# Fitting a nanobody to molybdopterin synthase

A tryptophan on a β-strand is the landmark of this site on the bacterial molybdopterin synthase catalytic subunit. Its indole offers a broad nonpolar surface, with a loop and the end of a helix just before it. Every structure and effect described here is a prediction, and none comes from a binding experiment.

Target sequence: MNRVTDDPIALEPLLTETADPSAGALVVFGGTVRDHHEGRRVAAIAYSAYRPMAERVLAELEAEVTERYGVQACRIVHRVGELAVGEESVVVVVRAAHRAEAFEAGRYAIDTLKVRAPFWKDEHYEDGTRAYQSGVPLAP

Starting nanobody: QLQLVESGGGLVQAGGSLRLSCTASGSTVMSGWFRQGPGKEREFVAVIISANGKTYYVDSVKGRFTISRDNAKNTLYLQMNSLKSEDTAVYYCAAKSDTPDGTTYWGKGTRVTVSS

Predicted starting complex, target first:
């Protein structure tokens, strides 16, 4: 399964492909688009990425998490394109033997993703302005 | 809130060089450059990851552009050598601050024009 997708993230395929009889714990994290950002109301968020880099970084992170925590699976899917409020931008699935490493791995995965993965947000606010303006720069 | 200010754009002859600067008002975990040419979509140019110093470039600029960072000045640089007319664009700085939201901040852009 691709790690970067234009489509809504489907959780069930991720659960199926990570299933492991030796794993007694499952942790799922979902990041969703909120209706506000820095005191402003948000209509949508556009996510962009340079796909060759984004795919490589996510694959490296999955492998790193698996090795560091000894988990049976770590899978990360991030959506790109325009997302409405409430849509999931990222899903992390961890399968581990026990709950302690499952939670630790899941937390590490999302925290590290936030500082290492090259997904760039552009908030579209309800007043019609955006965090990034296409074309010739406009006054703030 | 992170503020980003670009500078260093201008008019340059093909084959020439320019260095762009982007000063951030605070620390960043990832910072990079995008560009938007006339009538085109914004495209990725280069990025540097603060934690490990790794850099990534779009293929069309590899070997000609170098991204670097001066941590003491909170300043990101893009050294652009062997400039071509297709490099003409407004160049935007982008950065992620060290916040739980993973917020992306964008500069207002600096114009680069490459003439033959």
């Amino acid at each position: 399964m691709n790690r970067v997708t234009d489509d809504p993230i489907a959780l069930e395929p991720l659960l199926t492909e990570t299933a492991d009889p030796s794993a007694g714990a499952l942790v799922v994290f979902g990041g969703t688009v909120r209706d506000h950002h820095e005191g402003r109301r948000v209509a949508a968020i556009a996510y962009s990425a340079y796909r060759p880099m984004a795919e490589r970084v996510l694959a490296e992170l999955e492998a790193e998490v698996t090795e560091r925590y000894g988990v049976q699976a770590c899978r990360i899917v991030h959506r790109v394109g325009e997302l409405a409020v409430g849509e999931e931008s990222v899903v992390v699935v961890v399968r581990a033997a026990h709950r302690a490493e499952a939670f630790e791995a899941g937390r590490y995965a999302i925290d590290t993703l936030k500082v290492r993965a090259p997904f760039w947000k552009d908030e579209h606010y309800e007043d019609g302005t955006r965090a990034y303006q296409s074309g010739v720069p406009l006054a703030p | 809130q992170l503020q980003l200010v670009e500078s260093g754009g201008g008019l340059v002859q093909a084959g020439g060089s320019l260095r762009l600067s982007c000063t951030a008002s605070g620390s960043t975990v990832m910072s990079g450059w995008f560009r938007q040419g006339p009538g085109k979509e914004r495209e990725f140019v280069a990025v540097i990851i603060s934690a490990n110093g790794k850099t990534y470039y779009v293929d069309s600029v590899k070997g000609r552009f170098t991204i670097s960072r001066d941590n003491a000045k909170n300043t990101l640089y893009l050294q652009m050598n062997s400039l071509k007319s297709e490099d003409t664009a407004v160049y935007y700085c982008a950065a992620k601050s060290d916040t739980p939201d993973g917020t992306t901040y964008w500069g207002k852009g600096t114009r680069v024009t490459v003439s033959s």

Numbering is sequential along each chain, with no antibody scheme. Target residues are marked as such; the rest belong to the nanobody.

At the start, Met30, Phe34, Val47, Ala94, Lys96 and Thr104 surround target Trp120. Val47 and Tyr56 cover target Met53, while Phe44 and Val58 meet target Tyr50.

## CDR3 and the tryptophan strand

The first design changes Met30 to Ala, Lys96 to Phe and Thr103 to Gln. By the model, it is far less likely to bind. Met30 originally lies along target Arg116 through Pro118 and Trp120, Lys96 hydrogen-bonds to the backbone of target Ala117 and Phe119, and Thr103 only grazes the surface. The variant cannot be placed reliably, so there are no new contacts to interpret. The starting sequence stays.

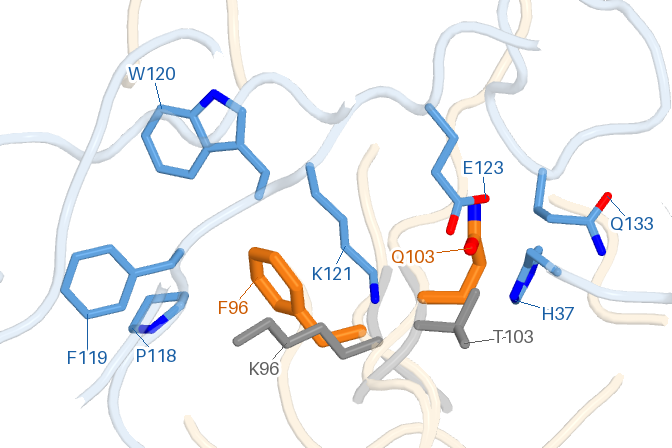
Lys96 to Phe and Thr103 to Gln near target His37, Trp120 and Lys121, with old side chains gray, new ones orange and target residues blue. These views use one predicted model apiece and draw its polar contacts as dashes; the description keeps to bonds found in a majority of the models.

Changing Ile49 to Asp, Lys54 to His and Thr104 to Gln is predicted to destabilize the complex, and the set is dropped. Positions 49 and 54 remain marginal contacts, and Gln104 keeps threonine's hydrogen bond to the target Lys121 backbone. However, Met30 leaves target Ala117 and Pro118, and the Asp101 backbone loses its bond to target Lys121, so the cost may be indirect.

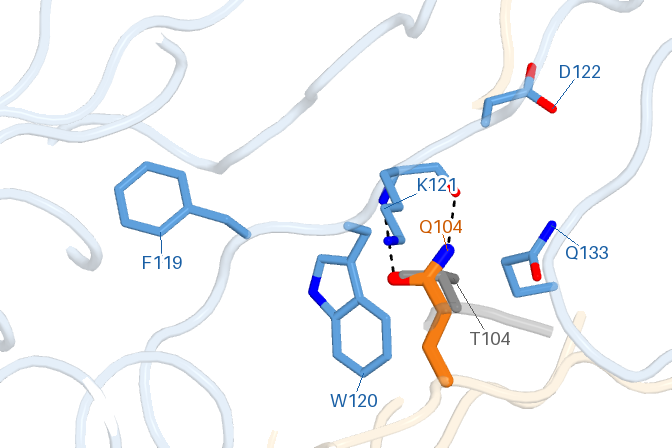
Thr104 to Gln beside target Trp120 and Lys121.

Gly102 to Asn, alone in CDR3, is predicted to stabilize the complex. Glycine merely brushes target Lys121, whereas asparagine rests against target Lys114 and hydrogen-bonds to its backbone. Lys96 also trades its backbone partner at target Phe119 for target Lys114. Helix ends often expose carbonyls, which may be why an amide suits this spot. This becomes the best design so far.

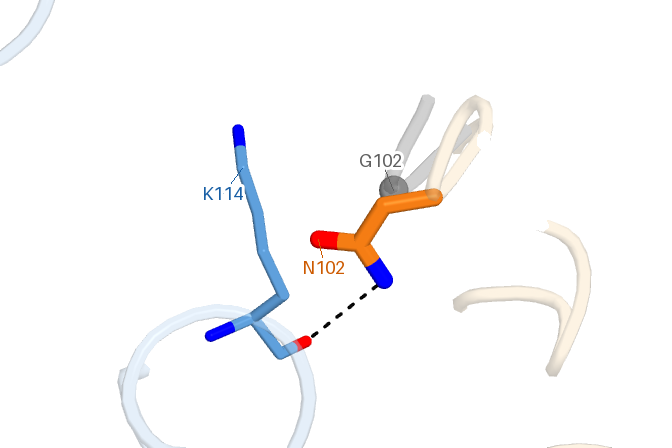
Gly102 to Asn beside target Lys114.

## The helices and the proline loop

With Tyr56 to Phe and Asp101 to Arg, the model finds binding less likely, and neither is kept. Phe56 still covers target Met53, but Arg101 gives up aspartate's light contact with target Arg34 and Lys121, and Asn102 loses its new hydrogen bond. Repulsion from those basic target residues is plausible, though the changes are not tested separately.

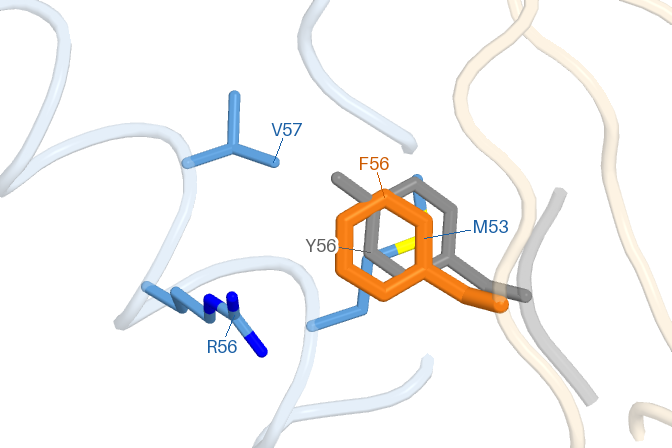
Tyr56 to Phe near target Met53, Arg56 and Val57.

Met30 to Ile, in CDR1, leaves predicted stability about the same. Isoleucine preserves methionine's contacts and adds target Val115, while Lys96 reshuffles its backbone bonds. A similarly sized hydrophobe seems an even trade, so Met30 stays.

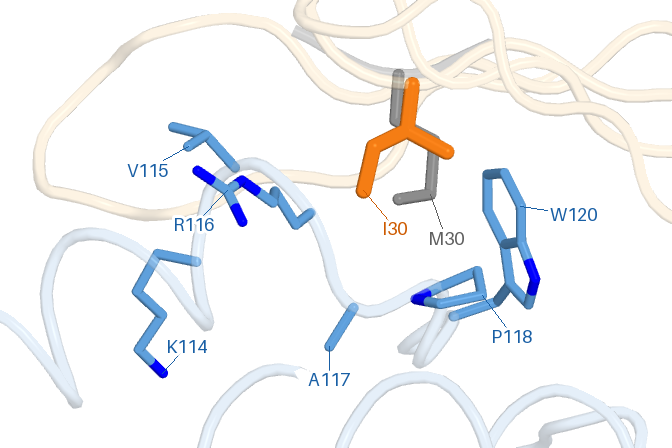
Met30 to Ile against target Val115 through Pro118 and Trp120.

Next comes Lys54 to Arg, which by the model is about as likely to bind as the best design so far. Lysine has no lasting partner, and arginine forms a salt bridge with target Glu60. Exposed ion pairs often scarcely repay the cost of shedding water, which may apply here. The change is not adopted.

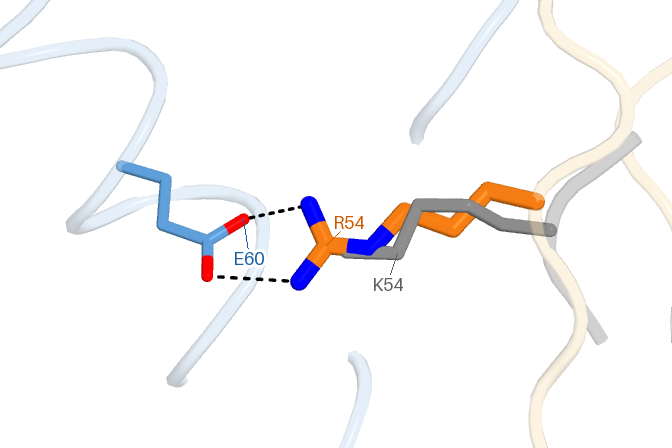
Lys54 to Arg beside target Glu60.

Together, Ser31 to Met and Thr99 to Asp are predicted to stabilize the complex, and both carry forward. The contacts do not explain why: position 31 still only skims target Trp120, and position 99 has no persistent partner either way. Lys96 regains its bond to the target Phe119 backbone, but that also happens in the two preceding designs without benefit.

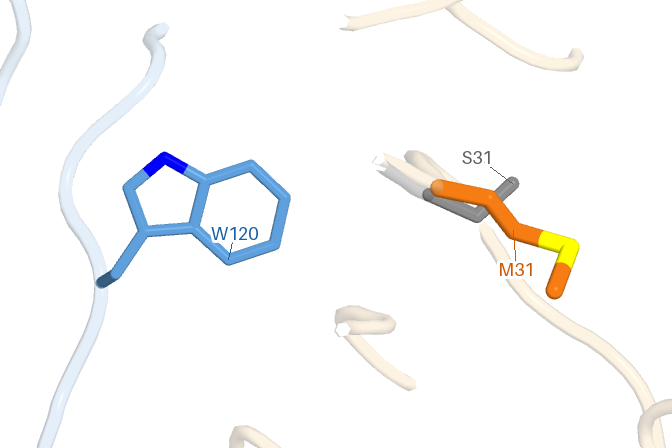
Ser31 to Met near target Trp120.

Met30 to Trp makes the nanobody less likely to bind, by the model. The indole reaches target Pro118 and Trp120 but abandons target Arg116 and Ala117. The nanobody shifts, taking Val47 off target Met53 and Trp120. The ring is probably too bulky for methionine's place, and it is discarded.

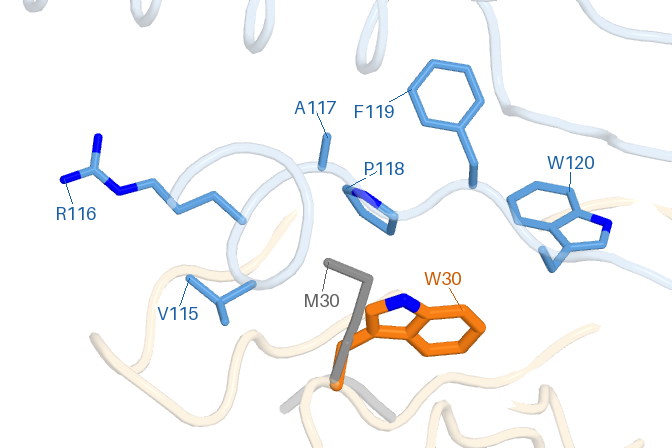
Met30 to Trp beside target Val115 through Trp120.

For Met30 to Gln, the prediction is a strongly destabilized complex. Glutamine hydrogen-bonds to the backbone of target Val115 and Ala117 and still meets target Trp120, but the close fit along target Arg116 through Pro118 goes, as does Asn102's bond. Since the side chains are similar in length, nonpolar character appears to matter more here than added hydrogen bonds. Methionine remains.

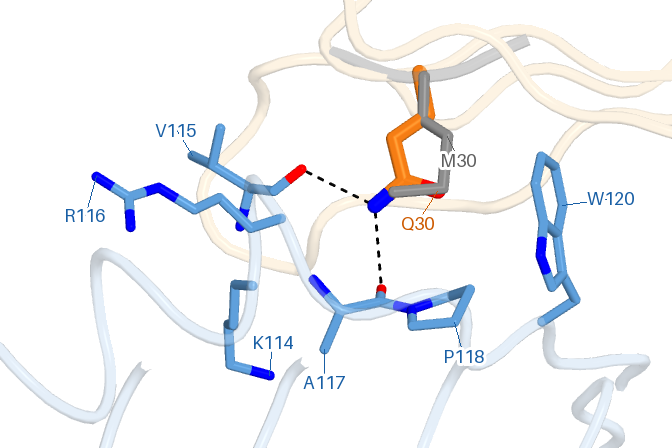
Met30 to Gln near target Val115, Ala117 and Trp120.

Met30 to Ile returns, now alongside Met31 and Asp99, and predicted stability is again essentially unchanged. Isoleucine covers the same stretch plus target Val115, while Lys96 loses its bond to target Ala117. This supports a preference for a medium-sized hydrophobe, with no reason to replace methionine.

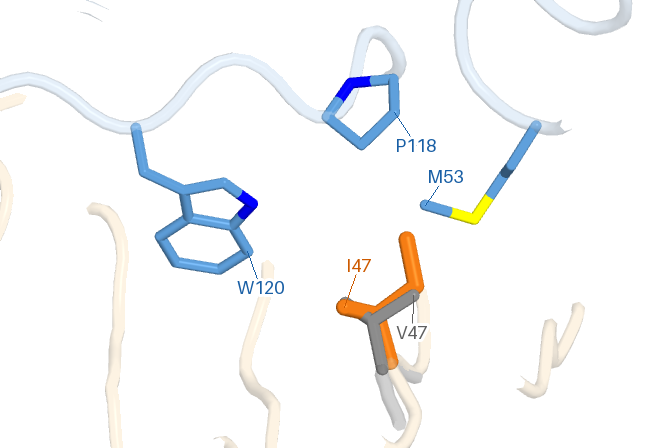
Met30 to Ile beside target Val115, Arg116, Ala117 and Pro118.

## The framework face

Pairing Val47 to Ile with Tyr105 to His is predicted to destabilize the complex. Ile47 retains valine's contacts with target Met53 and Trp120, but His105 lacks tyrosine's hydrogen bond to target Glu38, and Asn102's bond disappears too. Those polar losses could account for the result, although the extra bulk at 47 may contribute. Both changes are set aside.

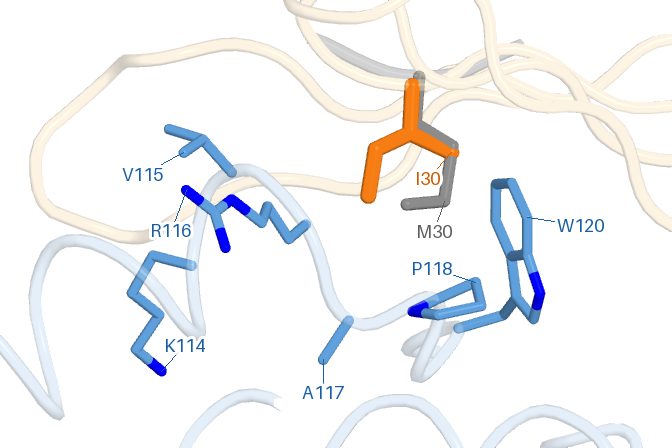
Val47 to Ile among target Met53, Pro118 and Trp120.

A design combining Val47 to Met, Tyr56 to Val and Thr104 to Asp is much less likely to bind in the model, and is dropped. Met47 and Val56 still reach target Met53, and Asp104 keeps the bond to the target Lys121 backbone. But the nanobody moves, and positions 47 and 104 both come off target Trp120. Uncovering the indole is a likely cost.

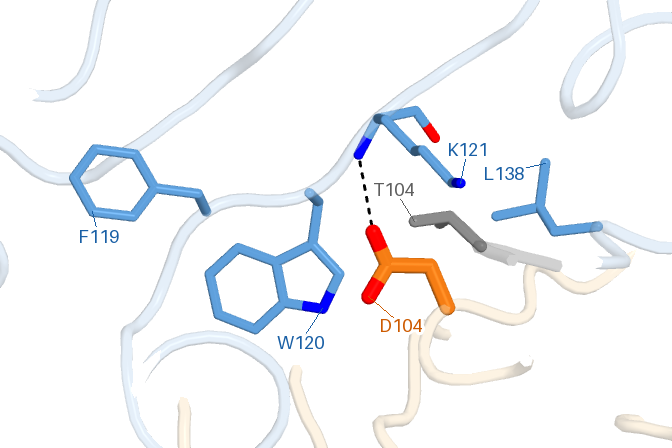
Thr104 to Asp near target Phe119, Trp120 and Lys121.

Changing Val47 to Ser, Lys96 to Asn and Tyr105 to Asp is predicted to destabilize the complex severely. In an altered pose, Ser47 loses target Trp120, Asn96 bonds to the backbone of target Phe119 but not target Ala117, and Asp105 loses target Glu38, whose charge it shares. Any of these shorter or more polar replacements could be responsible; none is kept.

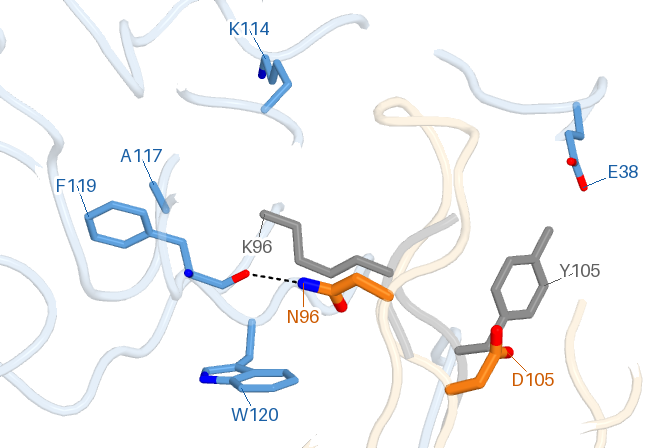
Lys96 to Asn and Tyr105 to Asp with target Glu38, Ala117, Phe119 and Trp120.

Tyr56 to Phe with Ala94 to Ser makes modelled binding far less likely, so the pair is discarded. Phe56 holds target Met53 and adds target Val57. Ser94 replaces alanine's nonpolar contact with target Trp120 with a hydrogen bond, and the nanobody repositions. A hydroxyl may be unwelcome there, but both designs containing Phe56 fare poorly, so serine cannot be singled out.

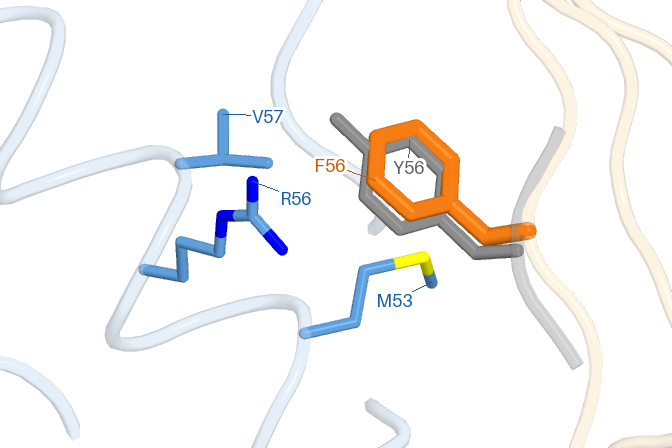
Tyr56 to Phe beside target Met53 and Val57.

## The CDRs around the proline and tryptophan

Ser50 to His, Ala51 to Val and Lys96 to Ile together make binding more likely, by the model. His50, like serine, has no stable partner, and Val51 gains only a glancing contact with target Val115 and Arg116. Ile96 gives up lysine's backbone bonds and sits against target Pro118 and Trp120. Val47 also reaches that proline, while Met30 exchanges target Trp120 for target Val115. Better nonpolar coverage may outweigh the lost hydrogen bonds, including Asn102's, though no change is isolated. All three enter the best design so far.

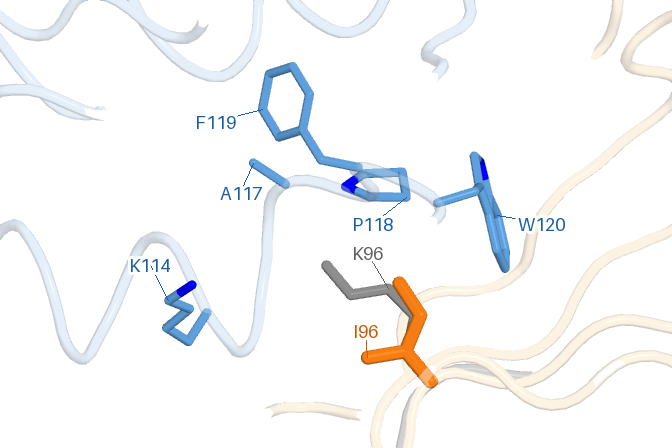
Lys96 to Ile near target Pro118, Phe119 and Trp120.

From there, Met30 to Ser plus Ile96 to Gln is predicted to destabilize the complex. Gln96 keeps isoleucine's contacts and adds a bond to the target Phe119 backbone. Ser30, however, hardly reaches target Pro118, where methionine spans target Val115 through Pro118. That loss fits the earlier pattern at position 30, although Gln96 may share the blame. Neither is retained.

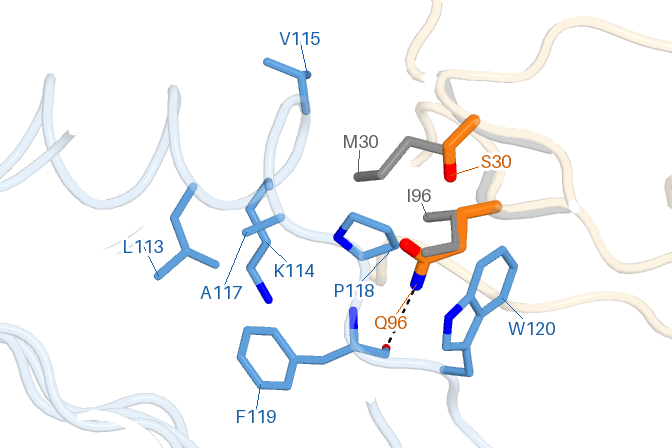
Met30 to Ser and Ile96 to Gln near target Val115, Pro118, Phe119 and Trp120.

Thr104 to Tyr, on its own, leaves the nanobody far less likely to bind in the model. Tyrosine lies against target Phe119 through Lys121 but loses threonine's bond to the target Lys121 backbone. The nanobody shifts, and Ile49 leaves target Met53 and Pro118. The ring probably needs more room than this strand allows, so Thr104 stays.

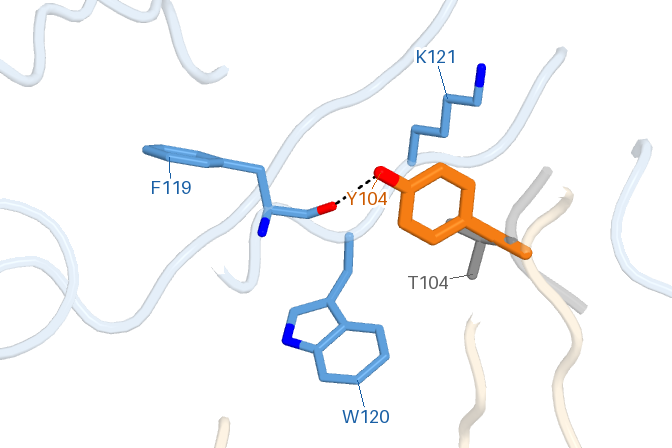
Thr104 to Tyr against target Phe119, Trp120 and Lys121.

## The interface as a whole

The best design overall carries Ser31 to Met, Ser50 to His, Ala51 to Val, Lys96 to Ile, Thr99 to Asp and Gly102 to Asn. By the model it is far more likely to bind than the starting nanobody, and its interface is predicted with confidence.

Final sequence: QLQLVESGGGLVQAGGSLRLSCTASGSTVMMGWFRQGPGKEREFVAVIIHVNGKTYYVDSVKGRFTISRDNAKNTLYLQMNSLKSEDTAVYYCAAISDDPDNTTYWGKGTRVTVSS

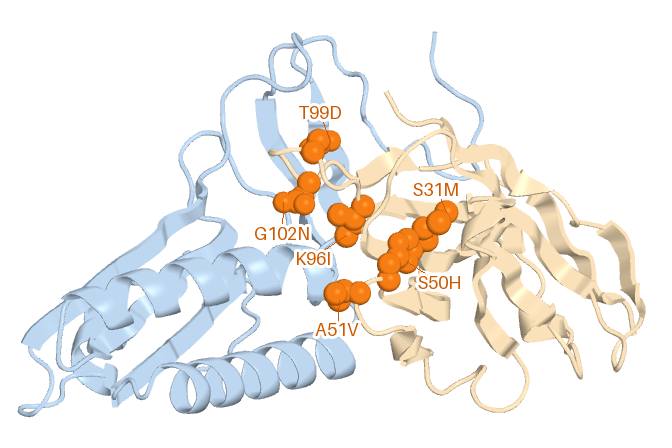
The final complex, with the target pale blue, the nanobody pale orange and side chains that differ from the start as orange spheres.

The predictions favor a close nonpolar fit around target Pro118 and Trp120, supplied by Phe34, Val47, Ala94, Ile96 and Trp106, with a medium hydrophobe such as Met or Ile at position 30. Around that core, they favor a compact Thr104 bonded to the target Lys121 backbone and Asn102 against target Lys114. They also support keeping Tyr56 on target Met53, Asp101 near target Arg34 and Tyr105 on target Glu38, although that evidence, like the evidence for positions 47, 94 and 96, comes only from combined changes.

They disfavor large rings at 30 and 104, polar side chains at 30, and combinations that strip nonpolar contact from target Trp120. An extra hydrogen bond or salt bridge does not by itself ensure better predicted binding, especially when it displaces a good hydrophobic fit.